A nanobody against an S24 family peptidase from Thermaceae

The target, an S24 family peptidase or one domain of it: MARYRIPVVDAGAGPPMWSEEAEYIVLHIPELRGKSERELFAVRVHGDSMEPTLKERDVVVFWTQGAVEPGRIVAVHVHWDGVVIKRLQRHGDTWYLYSDNPEHPPVPLHEADKVLGVAVNLVRKI

The starting binder, a nanobody of 124 residues: QVQLVESGGGLVQAGGSLRLSCAASGRIVYIFVMGWFRQAPGKEREFVAAIEWFGGSTYYADSVKGRFTISRDNAKNTVYLQMNSLKPEDTAVYYCAALAIVEEGDRLLVYLYWGQGTQVTVSS

Predicted structure:
Amino acid sequence: MARYRIPVVDAGAGPPMWSEEAEYIVLHIPELRGKSERELFAVRVHGDSMEPTLKERDVVVFWTQGAVEPGRIVAVHVHWDGVVIKRLQRHGDTWYLYSDNPEHPPVPLHEADKVLGVAVNLVRKI
Amino acid sequence: QVQLVESGGGLVQAGGSLRLSCAASGRIVYIFVMGWFRQAPGKEREFVAAIEWFGGSTYYADSVKGRFTISRDNAKNTVYLQMNSLKPEDTAVYYCAALAIVEEGDRLLVYLYWGQGTQVTVSS
Repeated sequence: MARYRIPVVDAGAGPPMWSEEAEYIVLHIPELRGKSERELFAVRVHGDSMEPTLKERDVVVFWTQGAVEPGRIVAVHVHWDGVVIKRLQRHGDTWYLYSDNPEHPPVPLHEADKVLGVAVNLVRKI
Repeated sequence: QVQLVESGGGLVQAGGSLRLSCAASGRIVYIFVMGWFRQAPGKEREFVAAIEWFGGSTYYADSVKGRFTISRDNAKNTVYLQMNSLKPEDTAVYYCAALAIVEEGDRLLVYLYWGQGTQVTVSS
């Protein structure tokens, strides 16, 4: 089973995510079979917008070639900011970014926003 | 294709200053982080400094804290390294690096890019 070295990106304070020994997670899971390491990145969760599904300190693995479908968790570049993690939903012809935490209202996906990847794995320390 | 173009290296006396620049070009979708490494003759390449592109958080190796400052110009996809109070032990080839998502054809790919390096020489 192939071993994947997946860079972890961190949109916030923390140790350097990138160095010669850049922070990587190594995964041996069947769901990644056939995907290139160059199509994968991981994001560390900050905040509570995706609770209870995702929790602070979770590391979510994204696949850049994943199909954009309603109900998928996505990493989105919001063109004023960095990367956010949201659930993608569709109402009529309009895509929306939902937070699984209902205290965070949904917002429409704007034309300038870009879906960077679709979540394919979750790494959580107990 | 993405290229990192470094400039600003050269010869400087101990105690002096230099400013390195590195411009990223190509079909870049998103930059996660940019930064600098260096390699002196006979030594392993070592981390110098990095900056998260959108959050702006900065990171430094202990050997350069207080003397070097990393900054960025998001509009130019350019990172800078201001190097002050230079010492002979700062002599090295300095490499720019970037972790980014790029567009190649109709695919998005995650790469760690490296520049070709620029020589910094600090004389006694």

Residues are numbered sequentially along each chain, not by an antibody convention. The site on the target includes a short helix bearing W18, nonpolar strand residues such as F41, V83 and L116, and loops carrying D10, E21, R38 and E39. At the outset, the binder's CDR1 lies against the strands, CDR2 reaches H77 and the loop around G12, and CDR3 runs past R38, F41, T64 and Q65. Binder residues from all three CDRs and the framework surround the target's W18.

All structures and outcomes here come from a computational model, so they are plausible predictions that no experiment has checked. Each trial edits the best design so far, called the template.

Trial 1 makes S57Y and Y59W in CDR2, and predicted affinity is essentially unchanged. S57 has no steady partner, whereas tyrosine reaches the target's A11. At position 59, tryptophan trades a hydrogen bond to the target's G12 backbone for bonds to the A13 and G14 backbone, keeping contact with G14 but leaving P15. The larger rings rearrange the contacts without evident profit, and the template stays.

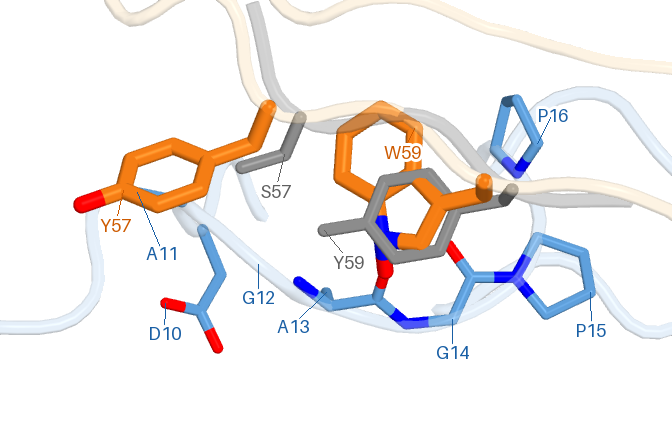
Y59W and S57Y beside target residues D10 to P16, with old side chains in gray, new ones in orange and the target in blue. Dashes in these pictures mark polar contacts in a single prediction; the description keeps to bonds found in a majority of the models.

Trial 2 brings A97L and L112I to CDR3. The modelled interaction is about as strong as before. Leucine at 97 rests on the target's W18, as alanine does, while residue 112 moves from W18 to Y24. One nonpolar contact replaces another, and neither edit is kept.

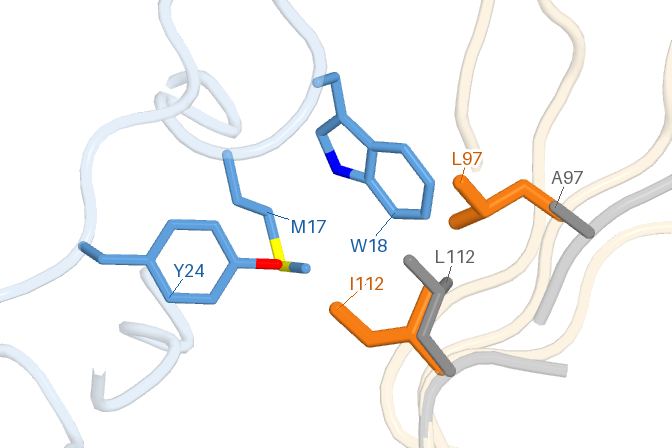
L112I and A97L with the target's M17, W18 and Y24.

In trial 3, S57L alone leaves predicted binding much as it was. Leucine touches the target's A11, just as tyrosine does in trial 1. Covering a lone methyl group probably buries too little surface to matter, and serine remains.

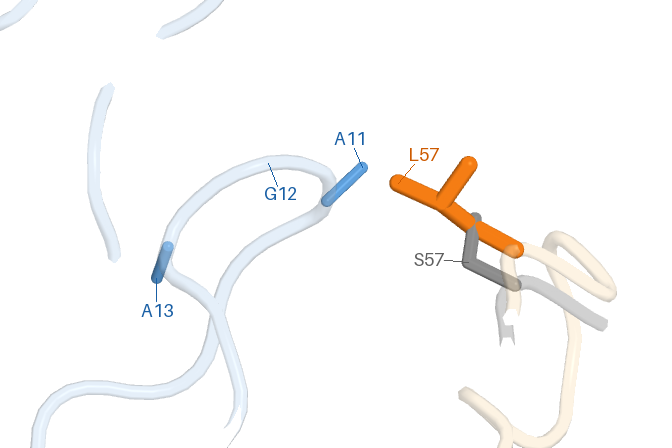
S57L next to the target's A11, G12 and A13.

Trial 4 pairs Y30V in CDR1 with L108Q in CDR3, and the variant performs level with the template in silico. Valine retains the target's H77 and L116 but gives up G82 and V83, including a hydrogen bond to the V83 backbone. The binder's F32 now reaches V83 and L116, which may compensate. Glutamine at 108 stops resting against T64, yet the hydrogen bonds to T64 and Q65 survive, being made by the binder's main chain. The template is unchanged.

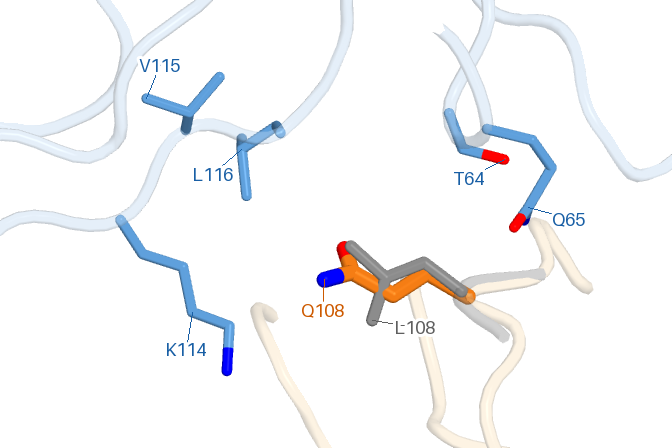
L108Q near the target's T64, Q65 and K114 to L116.

Trial 5 combines F32Y and L108F, and predicted affinity decreases sharply. In the template, F32 lies against the target's V9 and F41, and L108 against T64. The variant cannot be placed reliably, so its contacts are unknown. A hydroxyl may be costly on that nonpolar patch, or a rigid ring may crowd the main-chain bonds at 108, but the two effects cannot be separated. Both edits are dropped.

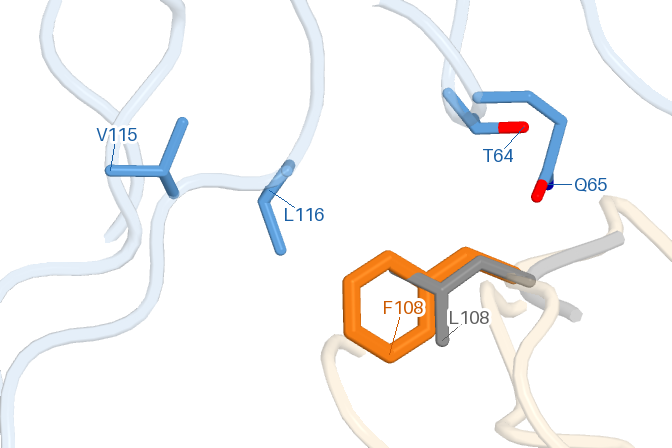
L108F with the target's T64, Q65, V115 and L116.

Trial 6, G35N with L109A, is predicted to weaken binding. The binder's G35 only grazes the target's W18, while L109 leans on R38. Again the model finds no dependable arrangement of the complex. Alanine would cover less of the arginine's stem, and asparagine might sit without a hydrogen-bond partner, though both ideas are conjecture. Neither edit is retained.

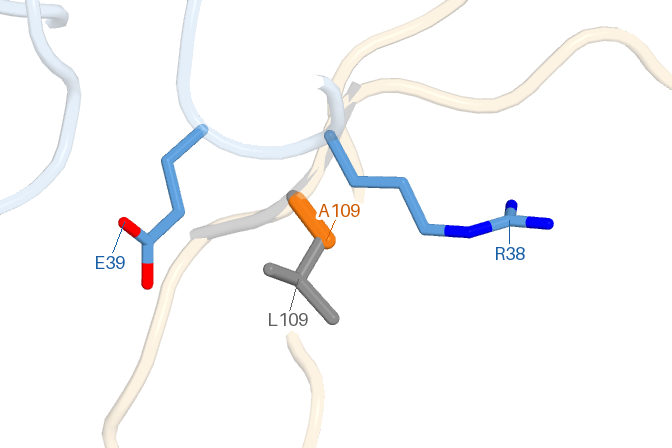
L109A beside the target's R38 and E39.

Trial 7 makes Y111E in CDR3, and predicted affinity increases. Tyrosine lies against the target's R38 and hydrogen-bonds to it. Glutamate preserves the close contact and forms a salt bridge instead. Since this is the only edit, the gain belongs to it, most likely because a carboxylate complements the positive guanidinium group better than a neutral hydroxyl does. This design becomes the template.

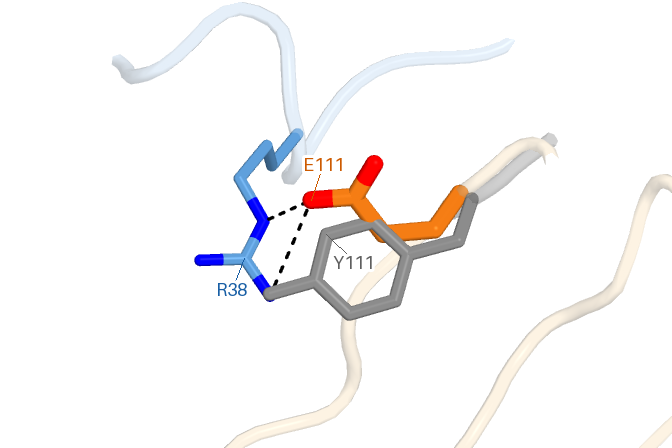
Y111E and the target's R38.

Trial 8 introduces F54Y and R107K, with no appreciable change in the modelled interaction. The ring at 54 stays on the target's H77 and G82, and its new hydroxyl bonds to H77. Lysine at 107 keeps contact with Q65 but lacks arginine's salt bridge to E39. The gain and loss may cancel, or both may be small. The template stands.

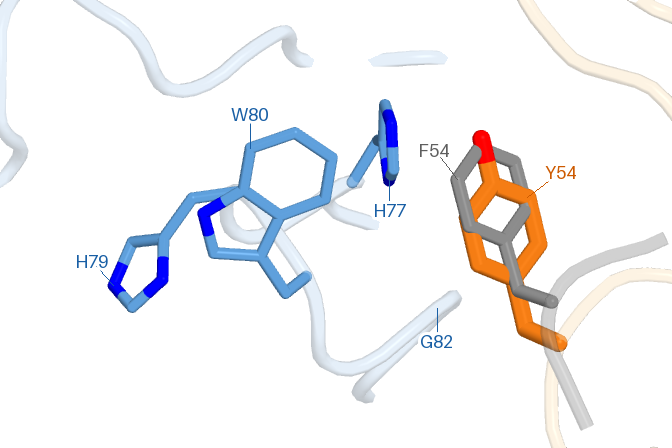
F54Y among the target's H77, H79, W80 and G82.

With V33K and L99F, trial 9 matches the template in silico. In the template, V33 touches the target's M17 and W18, and lysine keeps only W18. Phenylalanine at 99 leaves M17 for P7 and V9, while the binder's F47 picks up P15. Nonpolar contact seems merely to be redistributed, and the edits are set aside.

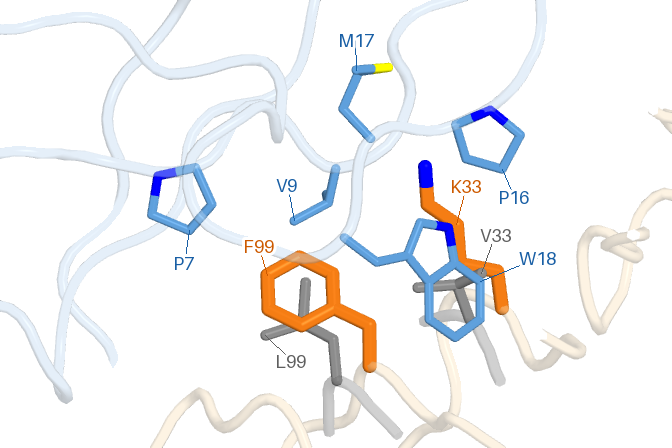
V33K and L99F with the target's P7, V9, P16, M17 and W18.

Trial 10 joins Y30V to G35K, and the modelled interaction gets stronger. Valine again holds the target's H77 and L116 while releasing G82 and V83. Where glycine offers almost nothing, lysine donates hydrogen bonds to the backbone of W18, E20 and E21. The surroundings shift too: the binder's F37 moves from W18 to E20 and E21, F47 takes up W18, A97 leaves it, and Y59 leaves G14.

Because Y30V belongs to a neutral pair in trial 4, G35K is the likelier source of the gain, although it is never tested alone. Its long, positive side chain can plausibly reach carbonyl oxygens that the asparagine of trial 6 could not. Both edits enter the template.

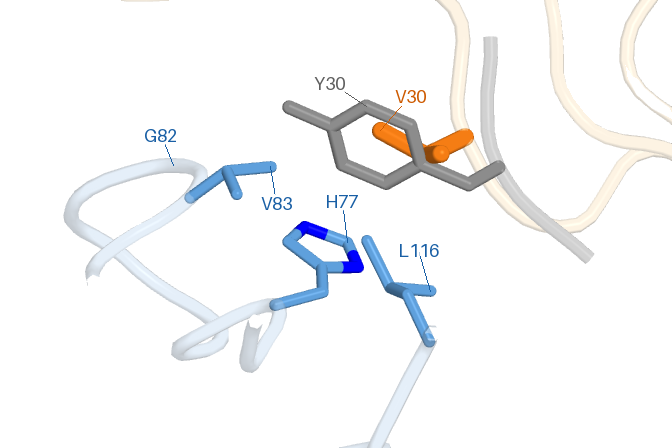
Y30V against the target's H77, G82, V83 and L116.

Trial 11 makes I101V and L108I, and the variant underperforms in silico. I101 spans the target's F41 and L116, whereas valine, one carbon shorter, holds no lasting contact. Isoleucine at 108 preserves the main-chain bonds and the contact with T64, but loses K114, which leucine touches in this template. The binder's R107 also slips off Q65. Looser packing along CDR3 is the probable cause, and the pair is discarded.

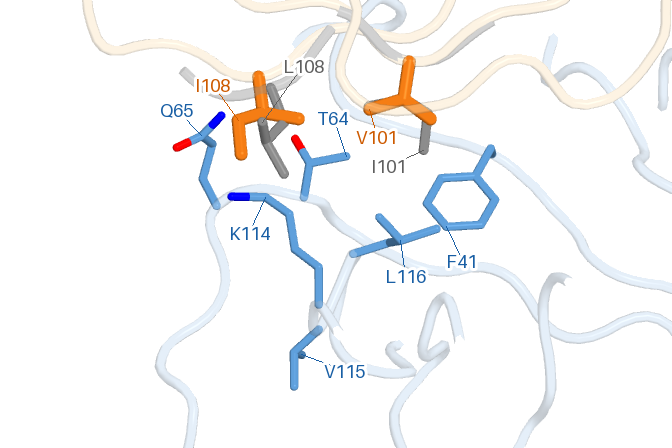
L108I and I101V with the target's F41, T64, Q65 and K114 to L116.

In trial 12, E52H in CDR2 has no clear effect on predicted affinity. Glutamate only brushes the target's A11 and G12, and histidine is similarly distant from D10, G12, G14 and P16. The binder's Y59 leaves W18 for P15 and a hydrogen bond to the G14 backbone. Removing the negative charge is apparently not enough to help, and the template stays.

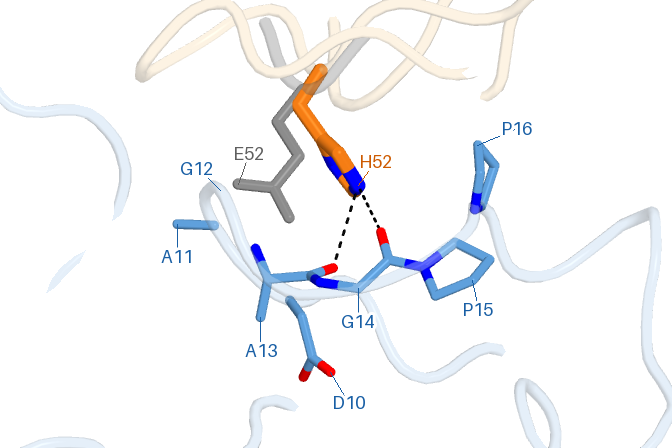
E52H beside the target's loop from D10 to P16.

Trial 13 combines F32L and I101M, which are predicted to weaken binding greatly. F32 bridges the target's V9 and V83 in the template, but leucine reaches only V9. Methionine keeps isoleucine's partners, F41 and L116. Farther off, the binder's K35 loses its bond to the E21 backbone and F47 loses S19. These changes hardly explain so large a drop, though a smaller residue at 32 and a more flexible one at 101 may fit the strands less snugly. Neither edit is kept.

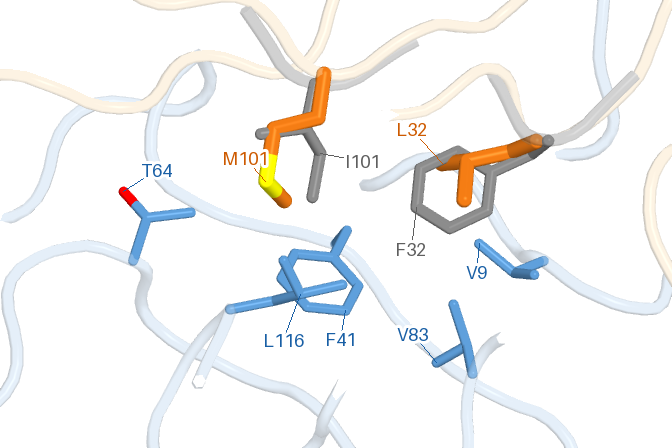
I101M and F32L with the target's V9, F41, T64, V83 and L116.

Trial 14 makes E52K and R107K, and the variant outperforms the template in silico. Lysine at 52 turns a marginal position into a salt bridge with the target's D10 and also lies against W18. Lysine at 107 this time retains both of arginine's partners, E39 and Q65, while the binder's K35 loses its bond to the E21 backbone. The new contacts point to the charge reversal at 52, which supplies a firm positive charge that histidine largely lacks, but no variant isolates it. Both edits are carried forward.

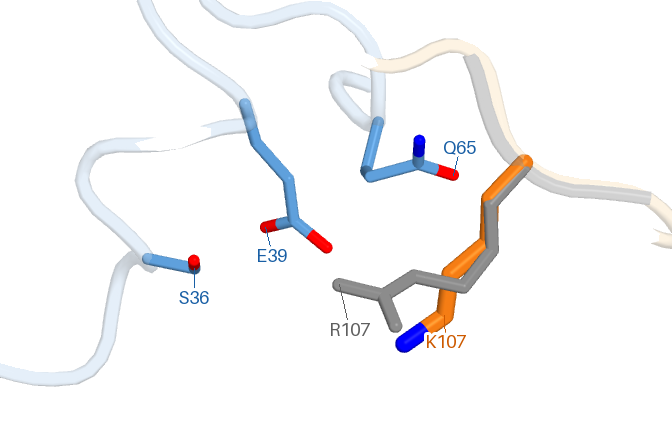
R107K near the target's S36, E39 and Q65.

Trial 15 introduces G55S and L112N, and predicted affinity decreases. Neither residue at 55 engages the target steadily. L112, which by now rests on the target's E21, gives way to an asparagine that hydrogen-bonds to Y24. The binder's K52 gains a bond to the G12 backbone and N74 meets W80, but L99 loses V9 and W114 loses E21. The new bonds may not repay the lost packing, or serine may strain the CDR2 turn. The edits are dropped.

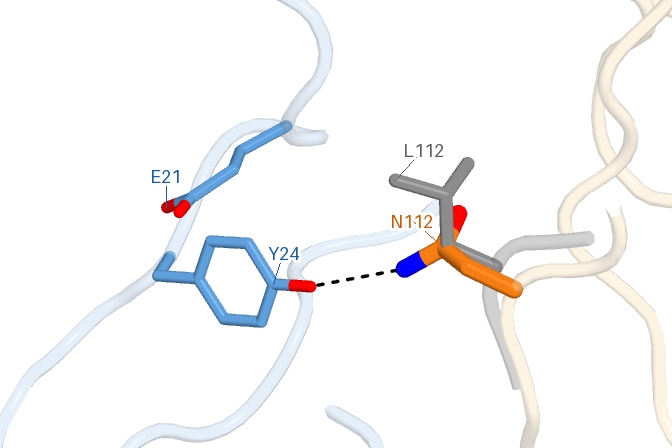
L112N with the target's E21 and Y24.

The best design overall comes from trial 14. It carries Y30V, G35K, E52K, R107K and Y111E, has a confidently modelled interface, and far outperforms the starting nanobody in silico.

Its sequence: QVQLVESGGGLVQAGGSLRLSCAASGRIVVIFVMKWFRQAPGKEREFVAAIKWFGGSTYYADSVKGRFTISRDNAKNTVYLQMNSLKPEDTAVYYCAALAIVEEGDKLLVELYWGQGTQVTVSS

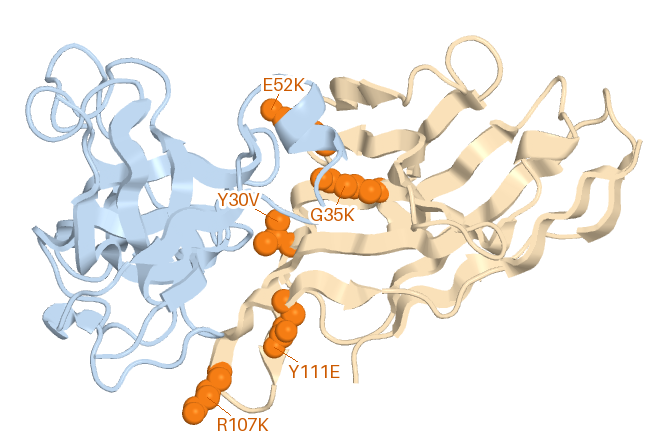
The final complex, with the target in pale blue, the binder in pale orange and side chains that differ from the start as orange spheres.

Against this target, the predictions favor a nonpolar center bordered by matching charges. The center uses the binder's F32 on the target's V9 and V83, and I101 on F41 and L116, while V33, F47, A50 and Y59 enclose W18. CDR3 attaches through main-chain hydrogen bonds, from L108 to T64 and Q65 and from V110 to R38.

Around this center, the predictions favor an acid at binder position 111 facing the target's R38, which is the only gain traced to a single edit. They also support lysine at 35 for the backbone of W18 and E20, lysine at 52 for D10, and either basic residue at 107 near E39. The binder's unedited R45, E103 and E104 complete the pattern by pairing with the target's E21, K114 and R38, respectively.

Position 30 tolerates valine, and extra bulk at 57 brings no predicted benefit. Substitutions at 32 and 101 are best avoided, as are branched or aromatic replacements for L108, trimming L109 and making L112 polar. Each appears only in pairs predicted to weaken binding, so individual blame remains uncertain.